# Mutating a minibinder against a Fibrobacter DUF3887 protein

The target was a DUF3887 domain-containing protein from Fibrobacter.

Target sequence: MKFLRSLLYVLLMAFVCHAGEVADKQMDKVEKFLKKSKYKEAATALLDYGLNMADEQKVVGVTQYAGYFEKFVKQHGKVLNHTKLRTRRLSKAYDETVYQINCEKSAWLIVIKEYVSPNGKSEFSELRVLTEEDVFKYYDKK

Starting binder sequence: MSFPLRDKTSREFLALILEFFREEVDADPTADNILKFIKDTYGKLSEEKARKVAERAEEVYKESQ

A model of the two together, with the target as the first chain:
């Protein structure tokens, strides 16, 4: 009896994912690789989340984000941790999640916009890497 | 500063791969050399898929000569 309940909860957790939970898991992997200065691997972990992208788009995306990650780590210092600032619903099918990457000198942002299809699949619709200046703009709502 | 991957055609992405290849690899942009670059960049892509991308990128290069 208790085995079946525990197995059921594990199976339910495996099948009941929403955009924020999957993005959170990917960001843990991204942080791990960034701390090791493995920028291509960090970019791969970020883009590996269920993207509906052609293969050449993925190659370009990994190349570009690895370059951004290397530049930002050199500029802002070693990665210490990350914080999820917010998740908000932009519409019935679109969520935006903002992560702050905390470094030795300053912080920068990763913004993930996700499309949740009517059949429950979650796909990235937009990915942004924002500078320290953009962090200020995110807090200033004038 | 945004992620512009949605606004490009397949040919434009292949041209970007050639541009990145030229910046990083001192070799002719043959399919085999581009394939190595792709595998070094995005190792999770299967050999079959990576080779197709590399062959398509080589075709873009040949068309531009």
């Amino acid at each position: 009896m208790k085995f079946l309940r525990s197995l059921l909860y594990v199976l339910l957790m495996a099948f009941v994912c929403h955009a924020g939970e999957v993005a959170d898991k990917q960001m843990d992997k991204v942080e791990k690789f960034l701390k090791k200065s493995k920028y291509k691997e960090a970019a791969t972990a970020l883009l590996d989340y269920g993207l509906n992208m052609a293969d050449e788009q993925k190659v370009v995306g990994v190349t570009q984000y690895a370059g951004y990650f290397e530049k930002f780590v050199k500029q802002h210092g070693k990665v210490l941790n990350h914080t999820k600032l917010r998740t908000r619903r932009l519409s019935k099918a679109y969520d935006e999640t903002v992560y702050q990457i905390n470094c030795e000198k300053s912080a920068w942002l990763i913004v993930i916009k996700e499309y949740v299809s009517p059949n429950g699949k979650s796909e990235f619709s937009e990915l942004r890497v924002l500078t320290e200046e953009d962090v200020f703009k995110y807090y200033d709502k004038k | 500063m945004s992620f512009p991957l949605r606004d490009k055609t397949s040919r434009e992405f292949l041209a970007l791969i050639l541009e990145f290849f030229r910046e990083e690899v001192d070799a002719d942009p043959t399919a085999d050399n581009i394939l190595k670059f792709i595998k070094d960049t995005y190792g999770k892509l299967s050999e079959e898929k990576a080779r197709k991308v590399a062959e398509r990128a080589e075709e873009v290069y040949k068309e531009s000569q």

All structures and binding outcomes described here were computed, not measured.

## Candidate 1

V53I and R56E changed the binder's third helix, where Val53 had rested against target Asp55 and Glu56, and Arg56 had formed a salt bridge with that glutamate. With these mutations, predicted binding was down, and the starting design remained the incumbent.

Ile53 kept the valine's contacts, but the new glutamate found no stable partner. Placing a negative charge beside an acidic patch probably hurt, despite a new salt bridge from binder Glu24 to target Lys40.

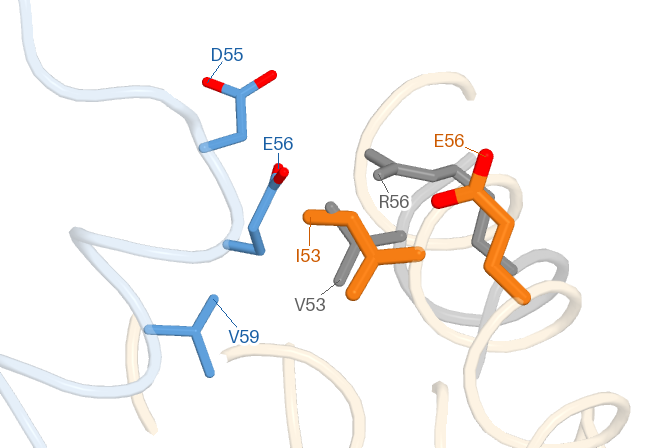
V53I and R56E near target Asp55, Glu56 and Val59, with old side chains gray, new ones orange and target residues blue. Throughout, dashed lines are the polar contacts of just the one model drawn; the text counts only contacts that most of the models share.

## Candidate 2

F3V altered the binder's N-terminal loop, where Phe3 had touched target Tyr65, and S10F replaced a first-helix serine hydrogen-bonded to target Glu56. In their presence, modelled binding appeared greatly diminished relative to the incumbent.

The binder could not be placed reliably. Losing the aromatic ring, exchanging a small hydrogen-bond donor for a bulky hydrophobe, or both could have been responsible.

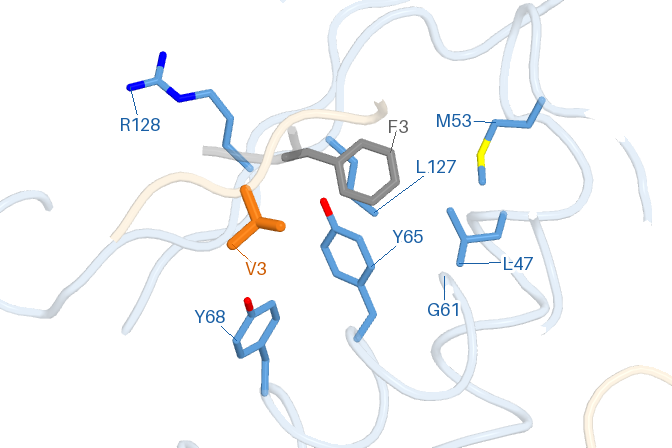
F3V among target Leu47, Met53, Tyr65 and Leu127.

## Candidate 3

S10D replaced the binder serine bonded to target Glu56, while I38Y enlarged a second-helix residue that had leaned on target Val59. This variant was expected to bind far more weakly than the incumbent.

No dependable complex emerged. Asp10 may have repelled the target glutamate, and Tyr38 may have crowded the valine, but neither mutation was tested alone.

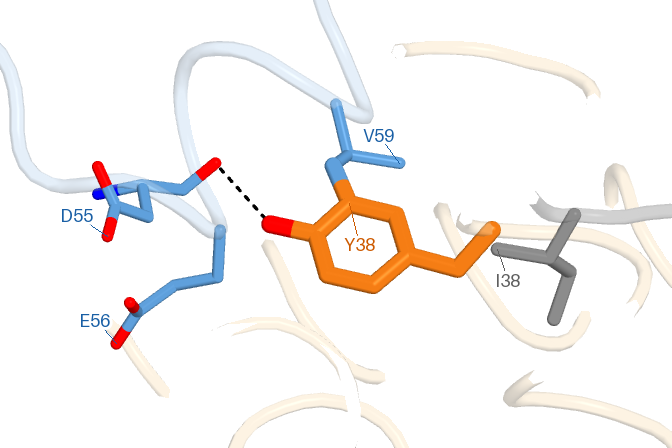
I38Y beside target Asp55, Glu56 and Val59.

## Candidate 4

F20S removed a first-helix ring that had covered target Val60 and Thr63, and T41N changed a second-helix neighbour of that same threonine. According to the structural model, the pair sharply decreased binding relative to the incumbent.

Ser20 made no lasting contact, while Asn41 turned to hydrogen-bond with target Lys40, and binder Tyr42 picked up target Val59. These gains probably could not replace the lost nonpolar packing.

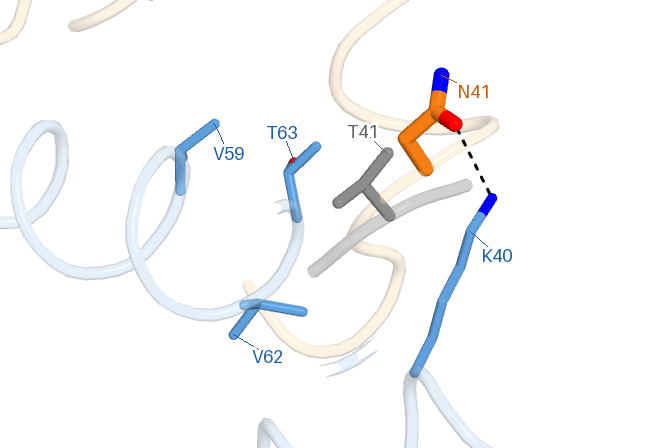
T41N with target Lys40, Val59, Val62 and Thr63.

## Candidate 5

L5P changed a binder loop residue that had touched target Met53 and made a backbone hydrogen bond to target Gln57. T41V replaced the threonine lying against target Thr63. Predicted binding was up versus the incumbent, and both mutations were carried forward.

Pro5 had no steady partner in this model, whereas Val41 reached target Val62 as well as Thr63. Binder Ser2 gained a hydrogen bond to target Glu126, and binder Asp40 a salt bridge to target Lys40. Valine's methyl in place of a hydroxyl may have suited the nonpolar surface, and proline may have stiffened the loop, but their effects were not separated.

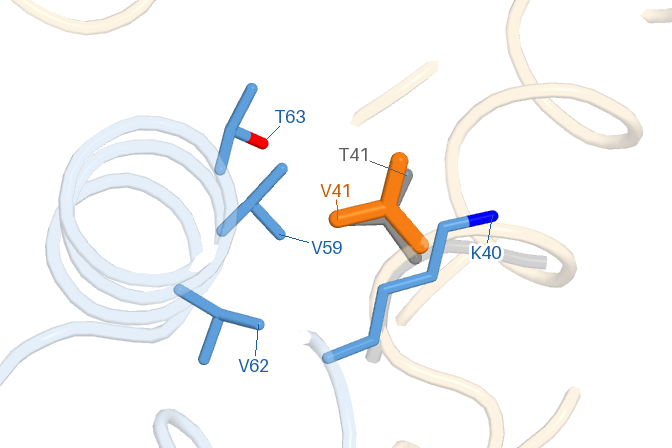
T41V with target Lys40, Val59, Val62 and Thr63.

## Candidate 6

M1P replaced the binder's first residue, which had nestled against target Tyr68, Phe72 and Val129 and made a backbone hydrogen bond to Tyr65. V53A shortened the side chain facing target Asp55 and Glu56. With both present, computed binding appeared much weaker than the incumbent's.

The binding geometry became uncertain. Proline plausibly lacked methionine's flexible reach into the aromatic patch, while alanine offered less packing surface.

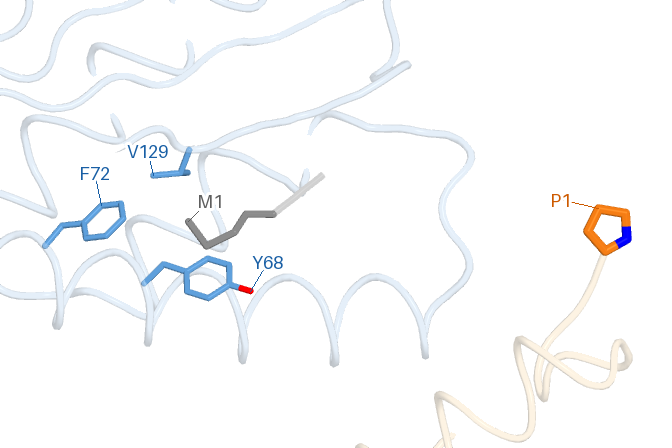
M1P, overlaid on the earlier design's pose, near target Tyr68, Phe72 and Val129.

## Candidate 7

F3M was paired with L14A. Binder Phe3 had sat among target Leu47, Met53, Gly61 and Tyr65, its backbone hydrogen-bonded to that of Leu127, while first-helix Leu14 had only grazed target Glu56. The expectation for this variant was far weaker binding than the incumbent's.

The model gave no trustworthy arrangement. Methionine may have filled the hydrophobic pocket less well than a flat ring, although a contribution from L14A could not be excluded.

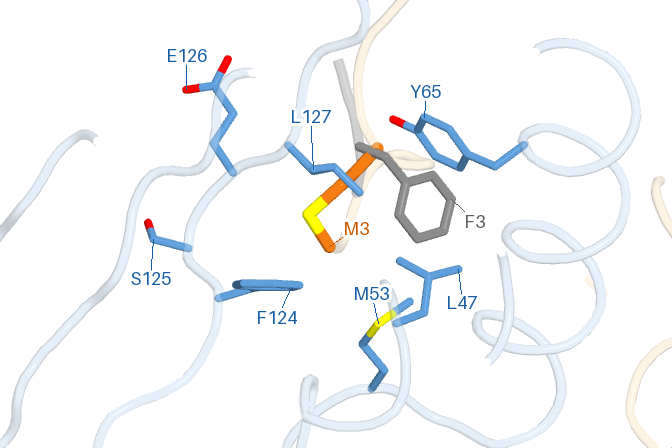
F3M among target Leu47, Met53, Tyr65 and Leu127.

## Candidate 8

K49R exchanged a third-helix lysine that had lain against target Asp55. According to the model, it left binding essentially unaffected, and the incumbent stayed.

Arg49 kept the contact and added a salt bridge to that aspartate. The pairing may have gained little over interactions with water.

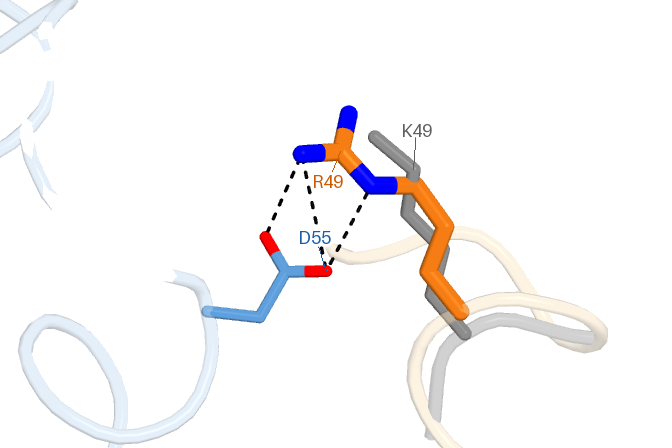
K49R beside target Asp55.

## Candidate 9

E59Q neutralized a third-helix glutamate that had no regular contact with the target. Predicted binding was about flat versus the incumbent, and the mutation was not kept.

Gln59 likewise stayed unengaged, consistent with a position outside the interface. Binder Tyr42 lost its hydrogen bond to target Asp48 without evident cost.

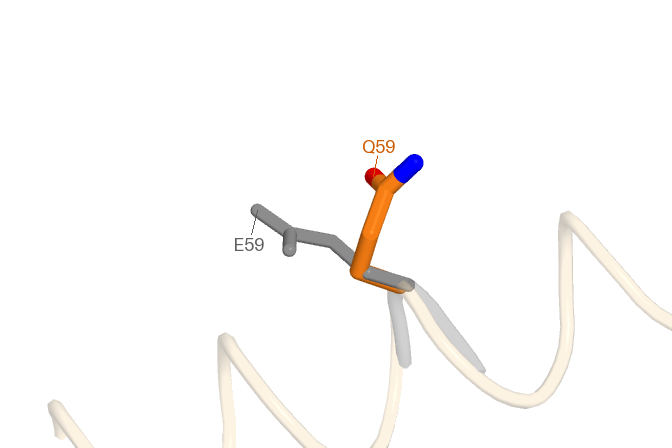
E59Q, with no target residue near enough to draw.

## Candidate 10

S2D replaced a binder loop serine that had touched and hydrogen-bonded to target Glu126. In its presence, modelled binding appeared about unchanged, so the incumbent was retained.

Asp2 formed a salt bridge with target Arg128 but sat close to the negative Glu126. Binder Arg6 traded its hydrogen bond to the backbone of target Ser125 for a salt bridge with Glu126. Gains and penalties may have cancelled.

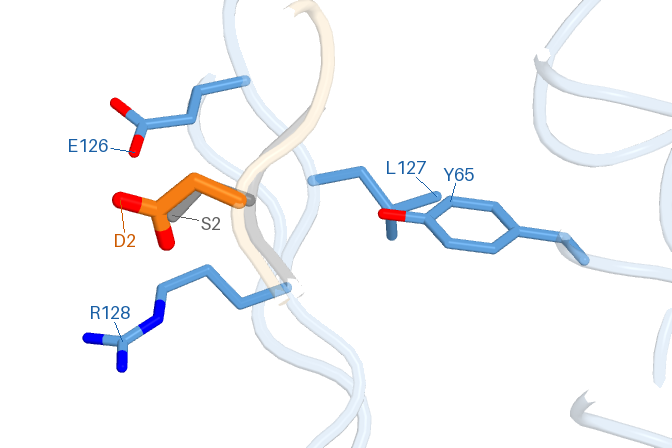
S2D near target Tyr65, Glu126, Leu127 and Arg128.

## Candidate 11

F13Y added a hydroxyl to a first-helix ring lying across target Glu56, Gln57 and Val60, and R56Y replaced the arginine paired with target Glu56. The variant was expected to bind much less tightly than the incumbent.

Its position on the target was unresolved. Loss of the arginine's salt bridge, shared with candidate 1, was a plausible cause, as was extra bulk at binder position 13.

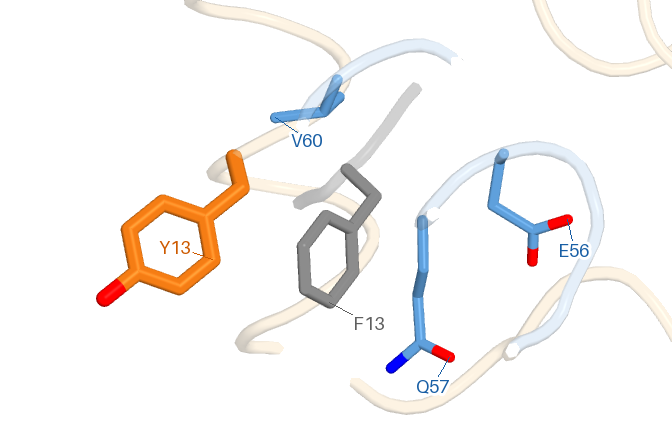
F13Y, overlaid on the earlier design's pose, beside target Glu56, Gln57 and Val60.

## Candidate 12

F3Y modified the binder ring surrounded by target Leu47, Met53, Gly61 and Tyr65, while I38A trimmed the side chain touching target Val59. In the structural model, these mutations greatly decreased binding relative to the incumbent.

No reliable docking arrangement remained. A hydroxyl may have been unwelcome in the nonpolar pocket, or Ala38 may have left a cavity.

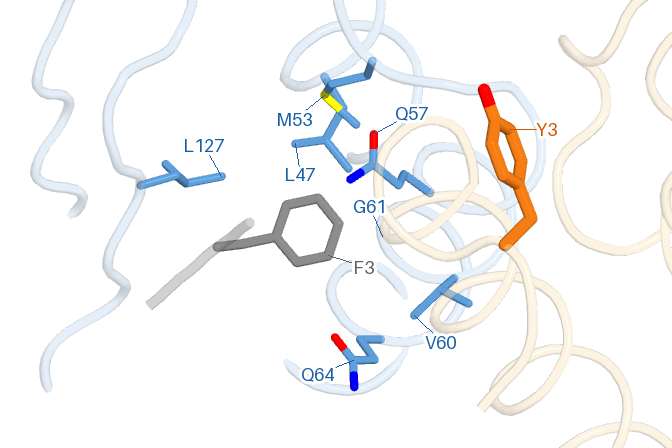
F3Y, overlaid on the earlier design's pose, among target Leu47, Met53, Gly61 and Leu127.

## Candidate 13

F13A removed the binder ring that had spanned target Glu56, Gln57 and Val60. Computed binding was up, and this candidate became the incumbent.

Ala13 still touched Glu56 and Gln57 but no longer Val60. Binder Ser2 and Phe3 gained backbone hydrogen bonds to target Tyr65. Ser2 released target Glu126, while Phe3 gained contact with it and left target Gly61. The smaller residue may have let the N-terminal loop settle more favorably.

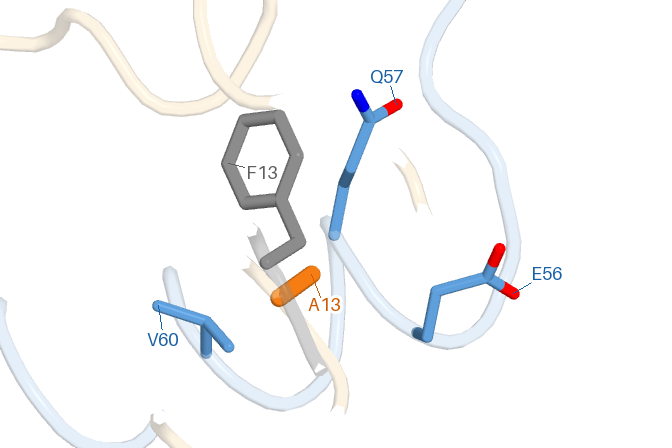
F13A beside target Glu56, Gln57 and Val60.

## Candidate 14

R6W replaced the binder loop arginine hydrogen-bonded to the backbone of target Ser125. With tryptophan present, predicted binding appeared diminished relative to the incumbent.

Trp6 touched target Met53, Ser125, Glu126 and Leu127. However, binder Met1 lost target Val129, Ser2 its bond to target Tyr65, and Phe3 its contact with target Glu126. The bulky ring seemed to gain packing at its neighbours' expense.

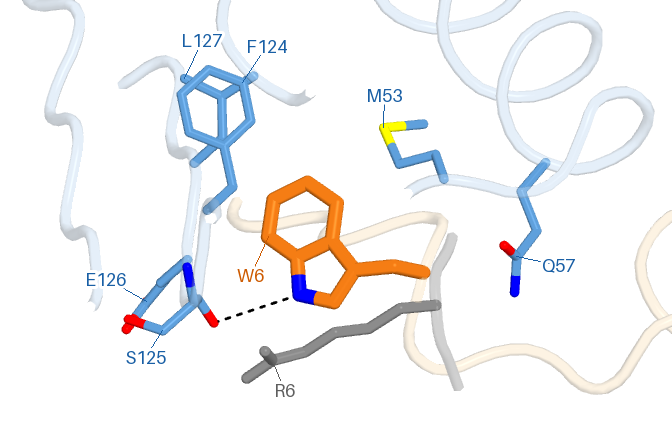
R6W near target Met53, Ser125, Glu126 and Leu127.

## Candidate 15

A13F restored the ring where alanine had touched target Glu56 and Gln57. Y42S shortened a loop tyrosine that had contacted target Thr44, Lys58, Val59 and Val62 and hydrogen-bonded to Asp48. This variant was expected to bind more weakly than the incumbent.

Ser42 held no stable contact. Phe13 regained target Val60, but binder Ser2 lost its bond to target Tyr65, and Met1 left target Phe72 and Val129. Both mutations probably contributed.

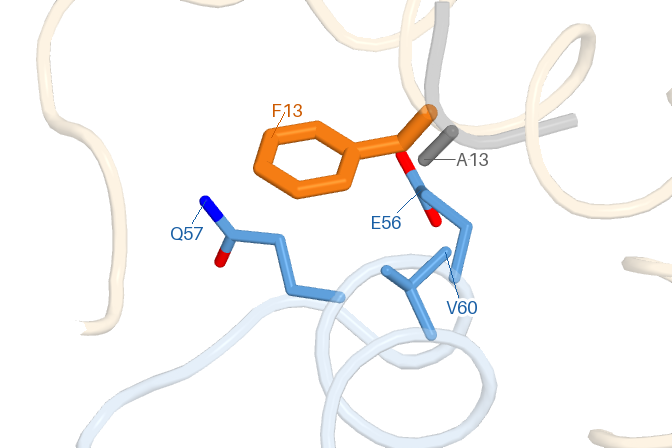
A13F beside target Glu56, Gln57 and Val60.

## Candidate 16

P5L reverted the loop proline, which by then touched target Met53, and K49Y replaced the lysine against target Asp55. According to the model, the pair decreased binding steeply from the incumbent's level.

The complex could not be confidently modelled. Leu5 had been tolerated in the starting design, casting suspicion on the loss of positive charge beside the aspartate, though the background had since changed.

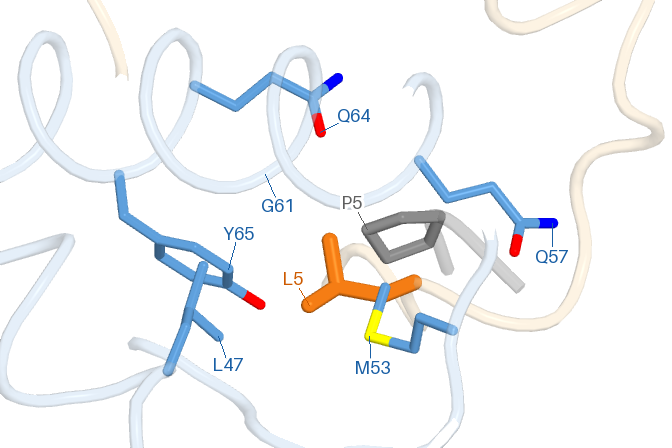
P5L near target Leu47, Met53, Gln57 and Tyr65.

## Candidate 17

R6G removed the side chain bonded to the backbone of target Ser125, and A13F enlarged the alanine facing target Glu56 and Gln57. With both on the binder, predicted binding was down versus the incumbent.

Gly6 had no persistent partner, and Phe13 again reached target Val60. As in candidate 15, binder Ser2 lost its bond to target Tyr65, and here Phe3 also lost packing against target Glu126 and Leu127. The restored ring may have shifted the loop, and glycine may have loosened it.

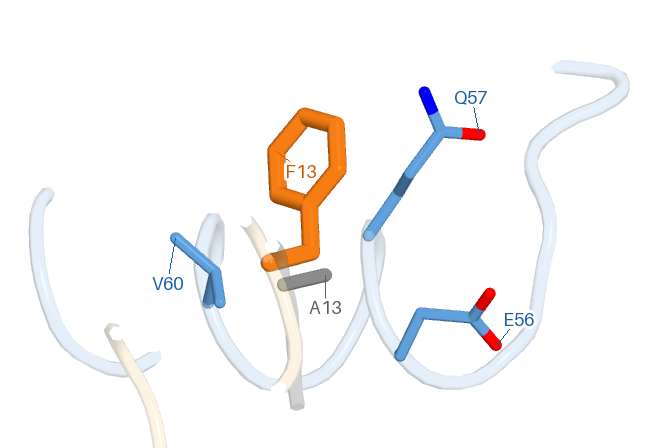
A13F with target Glu56, Gln57 and Val60.

## Candidate 18

Y42D replaced the binder tyrosine that had lain among target Thr44, Lys58, Val59 and Val62 and bonded to Asp48. In its presence, computed binding appeared weaker than the incumbent's.

Asp42 formed a salt bridge with target Lys58 but lost the ring's packing, and binder Phe3 slipped from target Leu47, Met53 and Leu127. A charge pair was apparently a poor substitute for broad aromatic contact.

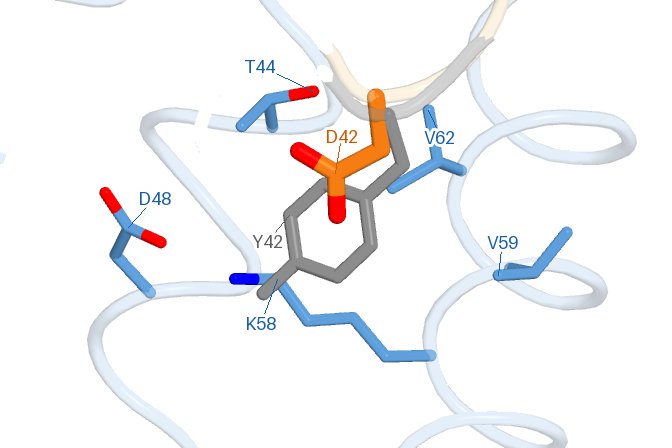
Y42D among target Thr44, Asp48, Lys58, Val59 and Val62.

## Candidate 19

S2Q and T9F changed the binder's N-terminal loop, where Ser2 had made a backbone hydrogen bond to target Tyr65 and Thr9 had just brushed target Gln57. The variant was expected to bind far more weakly than the incumbent.

Gln2 touched and hydrogen-bonded to target Glu126, while Phe9 found no steady partner. Binder Tyr42 lost its contacts with target Asp48 and Val59. The local changes did not readily explain so large a drop.

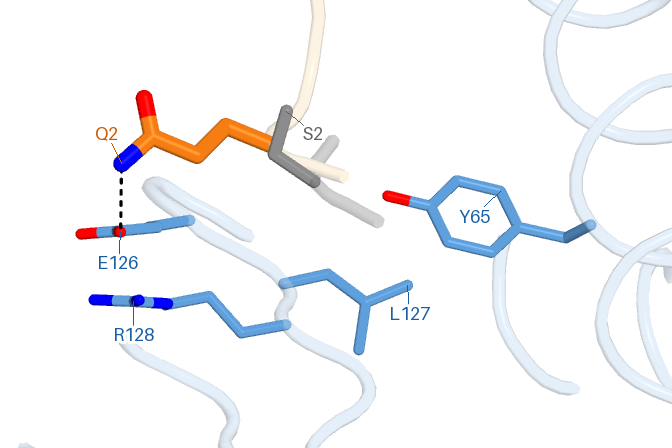
S2Q near target Tyr65, Glu126, Leu127 and Arg128.

## The resulting design and the target's preferences

The best design was candidate 13, carrying L5P, F13A and T41V. It had a confidently modelled interface and was predicted to bind far better than the start.

Final sequence: MSFPPRDKTSREALALILEFFREEVDADPTADNILKFIKDVYGKLSEEKARKVAERAEEVYKESQ

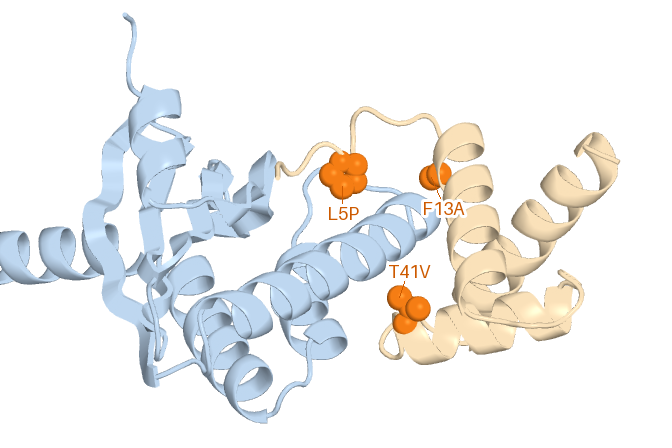
The whole final complex, with the target pale blue, the binder pale orange and the side chains changed by L5P, F13A and T41V as orange spheres.

The predictions favored an N-terminal loop with Met1 against target Tyr68, Phe72 and Val129, and Phe3 among target Leu47, Met53 and Tyr65. Hydrogen bonds from the binder's backbone and Arg6 secured this stretch, and Pro5 was favored together with Val41.

Along the target helix, they favored a small residue at binder position 13 and hydrophobic Leu16, Ile17, Phe20, Ile38 and Val41 over target Val59, Val60, Val62 and Thr63, with the binder's aromatic Tyr42 alongside. Target Asp55 and Glu56 appeared to suit lysine or arginine at binder position 49, arginine at 56 and a small hydrogen-bond donor at 10.

The clearest things to avoid were phenylalanine at binder position 13, tryptophan at 6 and aspartate at 42. Replacing binder Met1, Phe3, Ser10, Phe20, Ile38 or Arg56 was also disfavored, though only tested in pairs of mutations. Added salt bridges alone brought no predicted gain.